# Shaping a nanobody against a DUF4154 domain

The binder covers a mostly helical face of a DUF4154 domain-containing protein from Chromatiaceae, where aromatic and aliphatic side chains lie among charged ones. Every structure and binding effect described here is predicted by computation, not measured.

Target sequence: MFDAPTRGRIGRALWLALCLTCVALPGTAGESADLTRGLKVAYLYNFTRFVEWPRQAAEVPFVIAVIGDDPLAAALRQLEREGRRVGAAPIRIVQADAVAQIGDARILFVGTAAAARLPAILEAVADRPVLLVGDSPGFVGHGVAINFFLKPDILGEGERLRFAIDPRALQGRGLKVSSRLYDVAELVR

Starting nanobody: DVQLVESGGGLVQPGGSLRLSCAYSGSTSGIFSRDWYRQAPGKERELVAGIWNLPNSPADSTNYADSVKGRFTISRDSAKNTVYLQMNSLKPEDTAVYYCNADKVIPNSVASYWGQGTQVTVSS

Computed backbone of the complex, before any changes:
């Protein structure tokens, strides 16, 4: 209880030089993808701080489910392993093959491998307090509330991760979204 | 690779004030969250206050636990690489070890860095 959080798990993270503000290097696409995935983890975690879900019983896990992006699911498990919480709720990561496996997910990430199934996913979670997030072209305007995309940097040699919000996709889900999140997003009308 | 050092803890009477400081050093690029947590004996560690921004956002945002709203204020001095927690109107229930924390983007994940903690005791 009294031990400082272990620095060993944290102090071994030496990944500093590959921020998205750097021009992408030739032959380093894997490293750029790895940094982009880290940014998606950070964004998904921050969304829990800018979005308010309807209250739930104490100690019920805050589930982040992922369909169609196994590498992102694996990256998100660091939050679970670090014991991170949303309020009193421990974060739990669910890697699902189908929407029936997501349980009481509060965030559902739909990856590109599951993009064709989006209509069925939307029907299965209709009116539930689930924040739908994706990163496929065209998800905005088709029911996904938040969608990541890459925007070319100033010199056009690199890309920056951004996201769009579609307020209409939040209707009927009982979610309250901070104005701060709208300020940094691209708004879909 | 990020070091955090807390200071400012101590013994104080109910109704009193303390100011905690957290000095950050090392490789601080990519930090998106700077938080204070506390852990009282026999309880889970809880977020007290945080200063957050989304990656690549120019704006910071703050958040507070309901139990400390109106009494505690988190602030940051970027020139000194220091985050402060001003704690006013202290109650016995605020007795805990207070930890500062930073979260940083890394390839394929995020990394969390913690200080060693500073004791705050509110006792009559």
């Amino acid at each position: 209880m009294f031990d400082a959080p272990t620095r060993g798990r944290i102090g071994r993270a030496l990944w500093l030089a590959l921020c998205l503000t750097c021009v992408a290097l030739p032959g380093t696409a894997g490293e750029s993808a790895d940094l982009t995935r880290g940014l998606k983890v950070a964004y998904l975690y921050n969304f829990t701080r800018f979005v308010e879900w309807p209250r739930q019983a104490a100690e019920v896990p805050f589930v982040i489910a992922v369909i169609g992006d196994d590498p992102l699911a694996a990256a998100l498990r660091q939050l679970e392993r670090e014991g991170r919480r949303v309020g009193a709720a421990p974060i739990r990561i669910v890697q699902a093959d189908a929407v029936a496996q997501i349980g009481d997910a509060r965030i559902l990430f739909v990856g590109t491998a599951a993009a064709a199934r989006l209509p069925a996913i939307l029907e299965a979670v209709a009116d539930r307090p689930v924040l739908l997030v994706g990163d496929s072209p065209g998800f905005v305007g088709h029911g996904v509330a938040i969608n990541f995309f890459l925007k070319p940097d100033i010199l056009g040699e690199g890309e920056r991760l951004r996201f769009a919000i579609d307020p209409r996709a939040l209707q009927g889900r009982g979610l309250k979204v901070s104005s701060r999140l709208y300020d940094v997003a691209e708004l879909v009308r | 690779d990020v070091q955090l050092v807390e200071s400012g803890g101590g013994l104080v009477q109910p109704g009193g004030s303390l100011r905690l400081s957290c000095a950050y050093s090392g490789s601080t690029s990519g930090i998106f969250s700077r938080d204070w947590y506390r852990q009282a004996p026999g309880k889970e560690r809880e977020l007290v206050a945080g200063i957050w921004n989304l990656p690549n956002s120019p704006a910071d945002s703050t958040n507070y636990a309901d139990s400390v709203k109106g009494r505690f204020t988190i602030s940051r001095d970027s020139a000194k690489n220091t985050v402060y927690l001003q704690m006013n109107s202290l109650k016995p229930e605020d007795t805990a070890v207070y930890y500062c924390n930073a979260d940083k983007v890394i390839p394929n994940s995020v990394a969390s860095y913690w200080g060693q903690g500073t004791q705050v005791t509110v006792s009559s």

Numbering runs sequentially along each chain rather than following an antibody scheme. Each round changes the incumbent, the best binder so far, and changes carry forward only when they produce a new incumbent.

## First contacts in CDR3 and CDR2

Problem: Binder Asp103 forms a salt bridge with target Arg84, while Ser109 hydrogen-bonds to the backbone of target Ala75 and rests on Gln78. Suppose Asp103→Ser and Ser109→Trp are introduced. What happens to binding?

Solution: It is predicted to weaken greatly, and no reliable pose emerges. Losing the salt bridge or crowding the helix with tryptophan could be responsible.

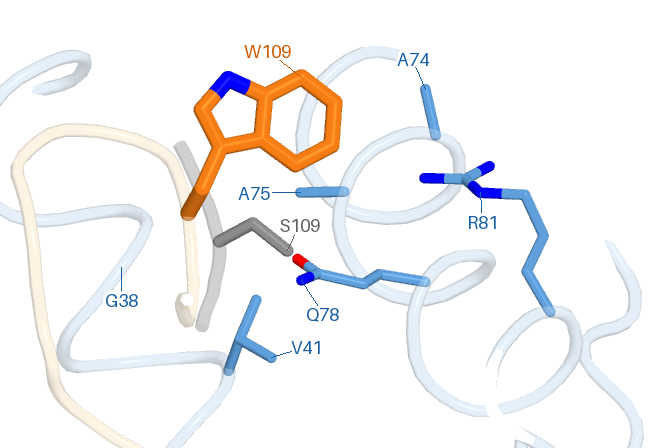
Ser109→Trp near target Ala75 and Gln78, with the old side chain gray, the new one orange and target residues blue. The close-ups each come from a single predicted structure, whose polar contacts are dashed; a bond that most other predictions lack is treated as absent in the text.

Problem: Binder Leu54 packs against target Tyr43, Asn46, Phe50 and Val184. Does Leu54→Met give better affinity than the incumbent has?

Solution: No, predicted affinity is about equal. Methionine keeps target Tyr43 and Val184 and trades the others for Phe163, apparently an even hydrophobic exchange.

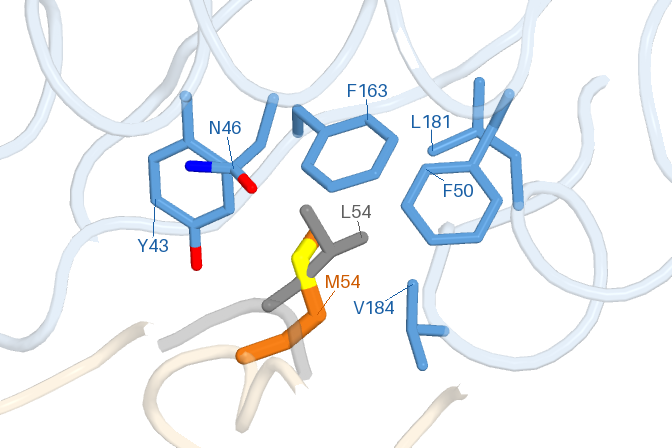
Leu54→Met among target Tyr43, Phe50, Phe163 and Val184.

Problem: Binder Asn53 only grazes target Asn46. How does Asn53→Thr compare with the incumbent?

Solution: It probably matches it. Threonine finds no lasting partner, and neighboring binder Pro55 loses its backbone hydrogen bond to target Tyr43 at no evident cost.

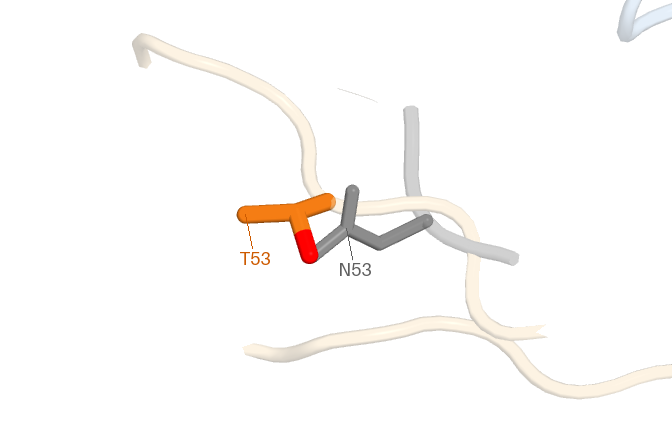
Asn53→Thr, with no target residue close enough to draw.

Problem: Binder Asp103 pairs with target Arg84, which Ala111 brushes. Is binding impaired by Asp103→Gln with Ala111→Trp?

Solution: Yes, predicted binding is impaired. Glutamine lies against target Tyr45 and Arg84 without a salt bridge, and tryptophan scarcely reaches Glu82. The lost charge pair or the poorly used bulk may be to blame.

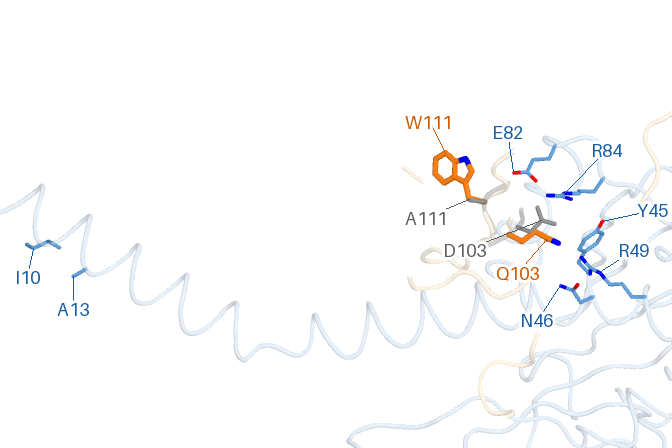
Asp103→Gln and Ala111→Trp near target Tyr45, Glu82 and Arg84.

Problem: Binder Asn56 lightly touches target Arg160 and Leu161. Suppose Asn56→Gly is introduced. What happens to binding?

Solution: Little change is predicted. Glycine just skims target Arg160, and the pose shifts, exchanging some contacts for others. Asparagine seems to contribute little here.

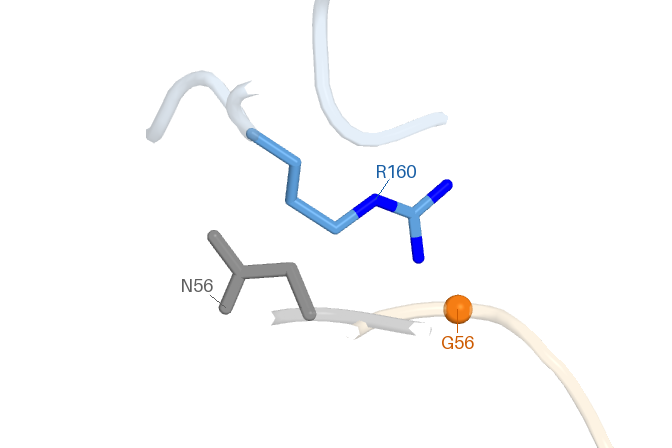
Asn56→Gly beside target Arg160, with the old binder laid onto the new pose.

## Around target Asp34 and Arg84

Problem: Binder Asn108 hydrogen-bonds to target Asp34 and Arg37, including a backbone-to-backbone bond with Asp34. Ser112 grazes target Glu82 and Arg84. Do Asn108→His and Ser112→Ala improve affinity?

Solution: No, computed affinity is about equal. Histidine retains the backbone bond and the bond to target Arg37, plausibly the parts that matter, while alanine settles against Glu82.

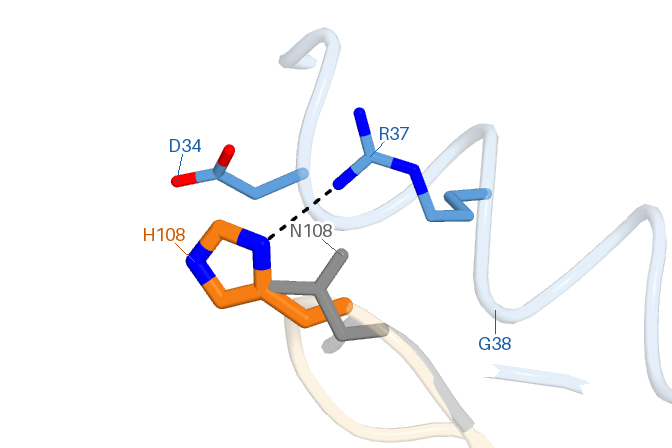
Asn108→His beside target Asp34 and Arg37.

Problem: Binder Asp103 has its salt bridge to target Arg84, and Lys104 has no steady partner. How do Asp103→Thr and Lys104→Arg compare with the incumbent?

Solution: The variant probably matches it. Threonine hydrogen-bonds to target Arg84, as does binder Ser112, while the new arginine stays unengaged. Neutral hydrogen bonds can apparently stand in for the charge pair.

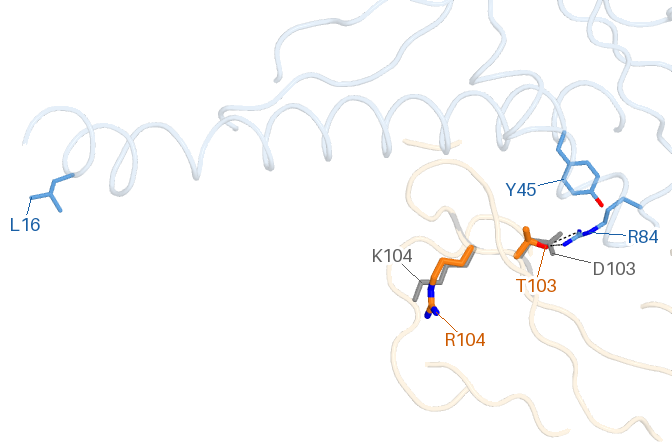
Asp103→Thr and Lys104→Arg, with target Tyr45 and Arg84.

Problem: Binder Leu54 sits among target Tyr43, Asn46, Phe50 and Val184, and Pro107 rests on target Asp34. Is binding impaired by Leu54→Pro with Pro107→Ser?

Solution: No, it is predicted to be preserved. The new proline keeps only target Tyr43, and serine hydrogen-bonds to Asp34. In a shifted pose, binder Trp52 moves onto target Tyr43, Asn46 and Leu181, perhaps replacing leucine's packing.

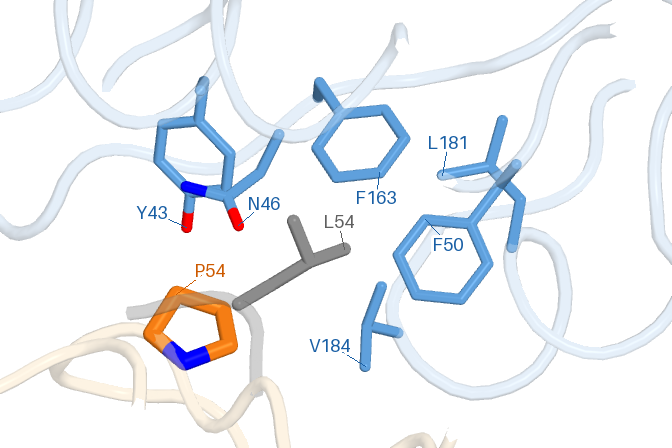
Leu54→Pro near target Tyr43, Asn46, Phe50 and Leu181.

Problem: Binder Pro107 and Asn108 both lie against target Asp34, with Asn108 bonding to it and to Arg37. Suppose Pro107→Leu and Asn108→Tyr are introduced. What happens to binding?

Solution: It is expected to weaken sharply. Leucine hardly reaches target Leu35, and tyrosine leans on Asp34 but makes none of asparagine's hydrogen bonds. Losing that polar anchor is a likely cause, though either change could contribute.

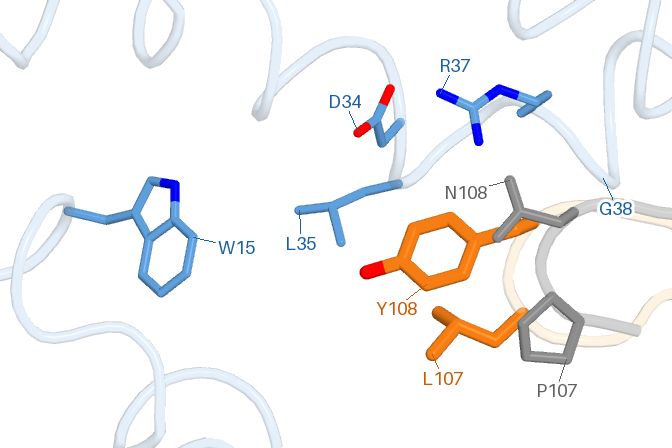
Pro107→Leu and Asn108→Tyr near target Asp34, Leu35 and Arg37.

## The margins of CDR1 and CDR3

Problem: Binder Ser27, in CDR1, makes no lasting target contact. Does Ser27→Ile give better affinity?

Solution: No, modelled affinity is about equal. Isoleucine is just as unengaged, so its hydrophobic surface presumably has nothing to bury against.

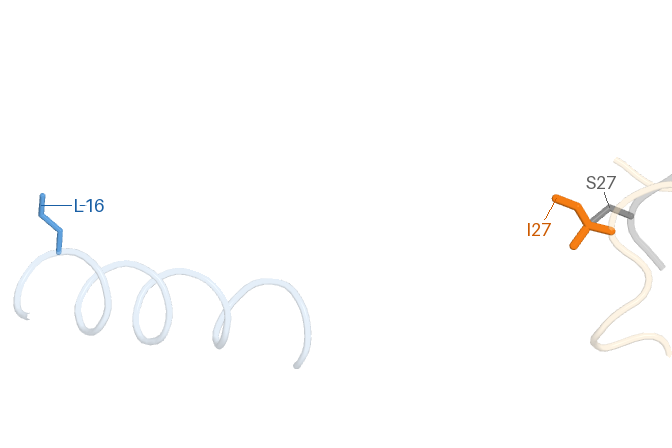
Ser27→Ile, with target Leu16.

Problem: Binder Ile106 skims target Asp34 and Gly38, and Ala111 skims Arg84. How do Ile106→Trp and Ala111→Val compare with the incumbent?

Solution: The variant is predicted to fall far short. Tryptophan only brushes target Asp34, Leu35 and Gly38, and valine brushes Gln78. These contacts do not explain the drop, though extra bulk might disturb the loop.

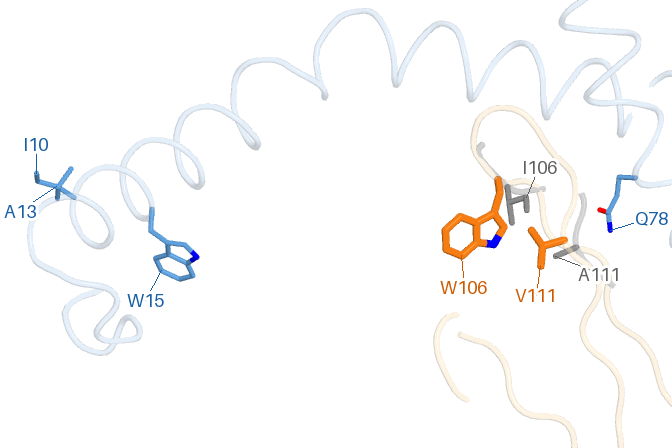
Ile106→Trp and Ala111→Val, with target Ala13, Trp15 and Gln78.

Problem: Binder Ile106 still has only glancing contact with target Asp34 and Gly38. Is binding impaired by Ile106→Val?

Solution: No, predicted binding is preserved. Valine grazes the same residues plus target Leu35, and its similar beta-branched shape probably suits the loop equally well.

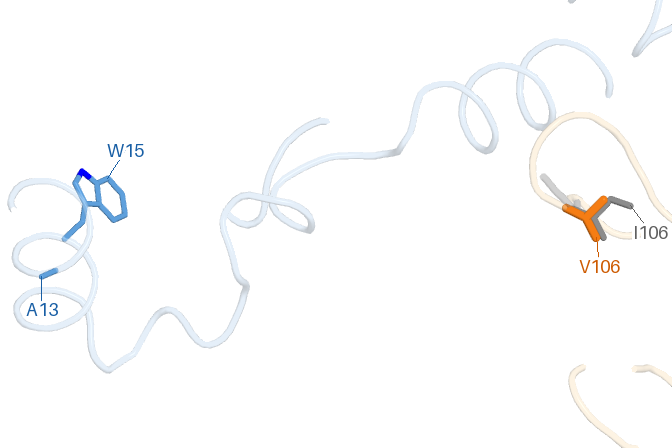
Ile106→Val, with target Ala13 and Trp15.

## CDR2 and its surroundings

Problem: Binder Trp52 packs against target Arg49, and Asn56 brushes Arg160 and Leu161. Suppose Trp52→Gln and Asn56→Tyr are introduced. What happens to binding?

Solution: It likely improves, and both changes enter the new incumbent. Glutamine lies against target Arg49 and Phe50, and tyrosine against Arg160 and Arg162. Aromatic rings pack well on arginine, which may help, but neither change is tested alone.

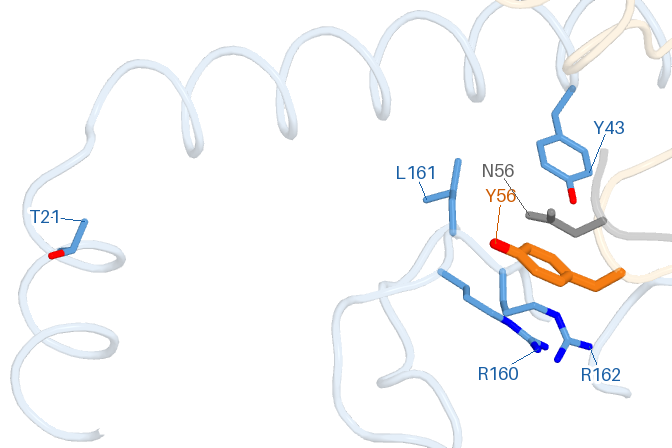
Asn56→Tyr beside target Arg160, Leu161 and Arg162.

Problem: Binder Pro58 has no steady target partner. Does Pro58→Ser give better affinity than the incumbent has?

Solution: Yes, predicted affinity is better, and the change is kept. Serine has no steady partner either, but binder Asn53 gains a backbone hydrogen bond to target Asn46, and Leu54 reaches target Leu181. Removing proline's constraint may let CDR2 settle better, although binder Asp35 loses a salt bridge to target Arg49.

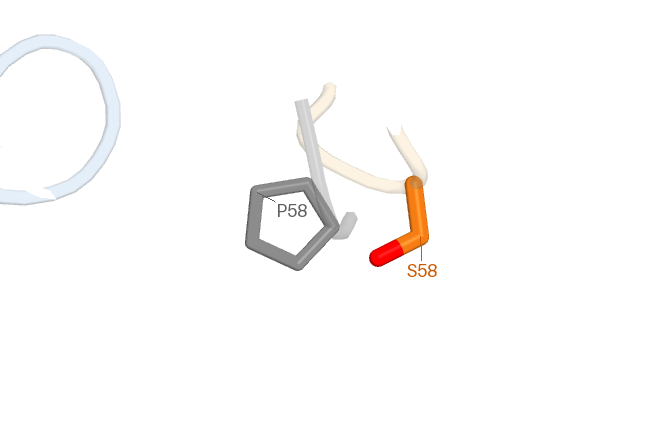
Pro58→Ser, with the old binder laid onto the new pose and no target residue close enough to draw.

## Across the three loops

Problem: Binder Ile106 grazes target Asp34 and Gly38, while Ser112 now rests on Glu82 and hydrogen-bonds to Arg84. How do Ile106→Leu and Ser112→Arg compare with the incumbent?

Solution: The variant probably underperforms it. Leucine touches as lightly as isoleucine. Arginine bonds to target Tyr45 but brings positive charge close to Arg49 and Arg84, and the pose shifts. Repulsion is a plausible, unisolated cause.

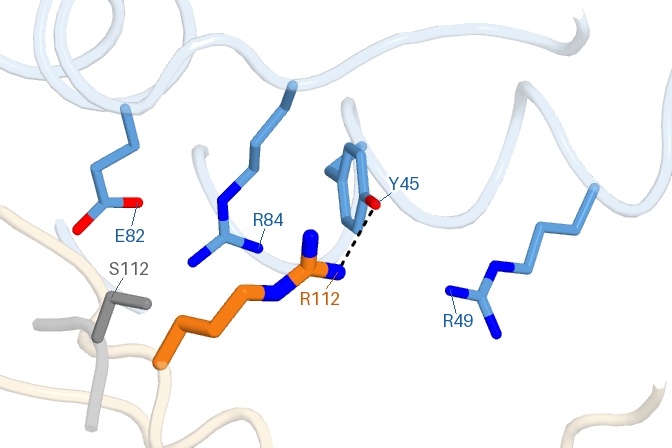
Ser112→Arg among target Tyr45, Arg49, Glu82 and Arg84.

Problem: Binder Ser57 packs on target Val184, and Asn108 bonds to target Asp34 and Arg37. Is binding impaired by Ser57→Phe with Asn108→Ser?

Solution: Yes, predicted binding is severely impaired. Phenylalanine adds contact with target Phe50, but binder Asn53 loses its backbone bond to target Asn46. The new serine holds target Asp34 but misses Arg37. Crowding in CDR2 or the shorter side chain in CDR3 could explain it.

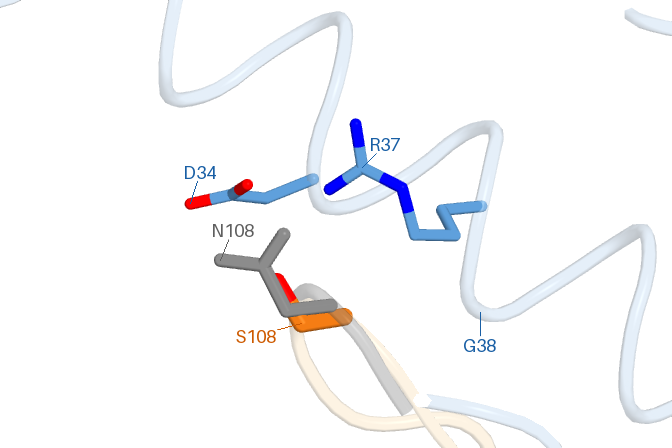
Asn108→Ser beside target Asp34 and Arg37.

Problem: Binder Tyr56 now hydrogen-bonds to target Glu31 and packs on it, Leu39 and Arg160. Ser112 contacts target Glu82 and bonds to Arg84. Suppose Tyr56→Met and Ser112→Thr are introduced. What happens to binding?

Solution: It probably weakens. Methionine retains only target Arg160, threonine only Glu82, and binder Asn101 also loses its bond to target Arg84. Thinner contact at either site may be responsible.

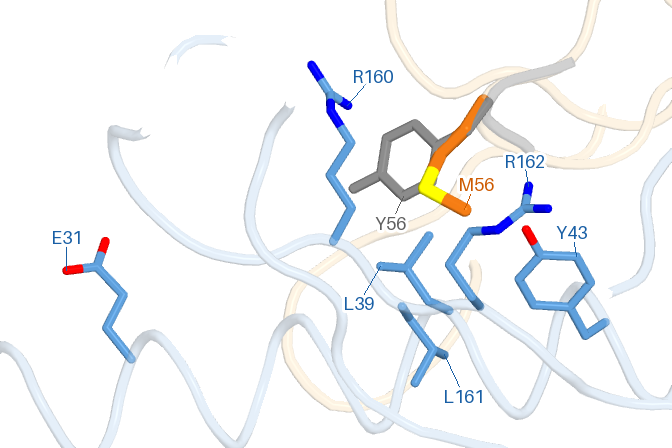
Tyr56→Met near target Glu31, Leu39 and Arg160.

Problem: Binder Gly30 has no lasting target contact, and Asn53 has its backbone bond to target Asn46. Do Gly30→Leu and Asn53→Thr give better affinity?

Solution: Yes, computed affinity is better, and both are kept. Leucine just reaches target Leu39, threonine preserves the backbone bond, and binder Leu54 gains its own to target Asn46. Better seating of CDR2 may be the reason. Asn53→Thr alone is neutral in the starting binder, but that different setting cannot settle the credit.

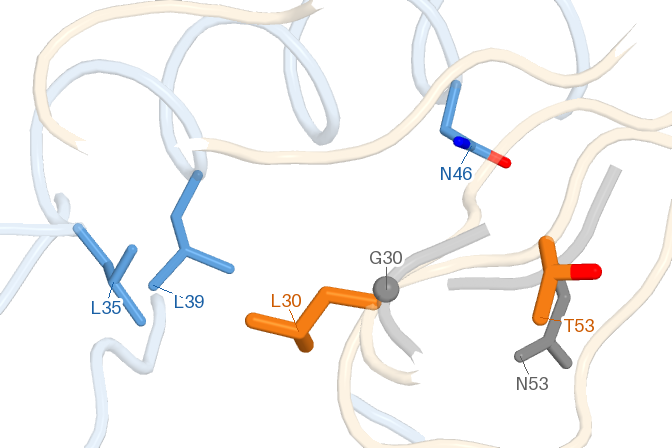
Gly30→Leu and Asn53→Thr near target Leu35, Leu39 and Asn46.

## What this surface wants

The overall best design carries Gly30→Leu, Trp52→Gln, Asn53→Thr, Asn56→Tyr and Pro58→Ser. It is predicted to bind far better than the start, with a confidently modelled interface.

Final nanobody: DVQLVESGGGLVQPGGSLRLSCAYSGSTSLIFSRDWYRQAPGKERELVAGIQTLPYSSADSTNYADSVKGRFTISRDSAKNTVYLQMNSLKPEDTAVYYCNADKVIPNSVASYWGQGTQVTVSS

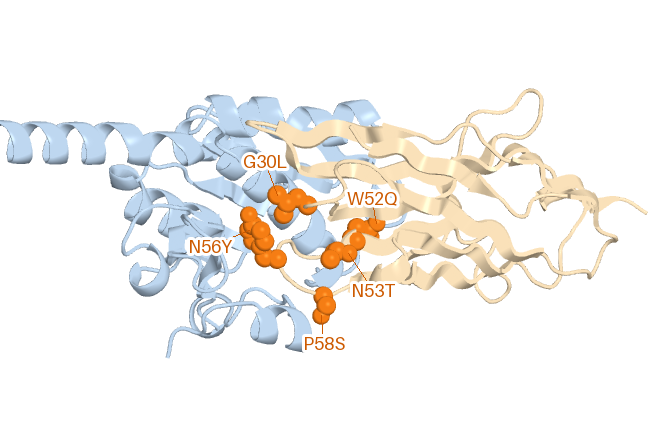
The final complex, with the target pale blue, the binder pale orange and side chains that differ from the start as orange spheres.

The predictions favor a CDR2 that combines hydrophobic packing with backbone hydrogen bonds. Binder Leu54, replaceable by methionine in the starting design, nestles among target Tyr43, Phe47, Phe50, Leu181 and Val184, while the backbone of residues 53 to 55 bonds to target Asn46 and Tyr43. Polar Gln52 meets target Arg49, aromatic Tyr56 covers Leu39 and Arg160, and serine is preferred to proline at binder position 58. Binder Phe32, Val105 and Val110 add nonpolar packing along the same helix.

In CDR3, the predictions favor a side chain at binder position 108 that bonds to target Arg37, as asparagine and histidine do, while the backbone holds Asp34. Target Arg84 is best met by compact acidic or polar groups, as at binder Asn101, Asp103 and Ser112. The things to avoid, all inferred from paired changes, are positive charge at binder position 112 and bulky aromatics at 57, 106, 108, 109 and 111.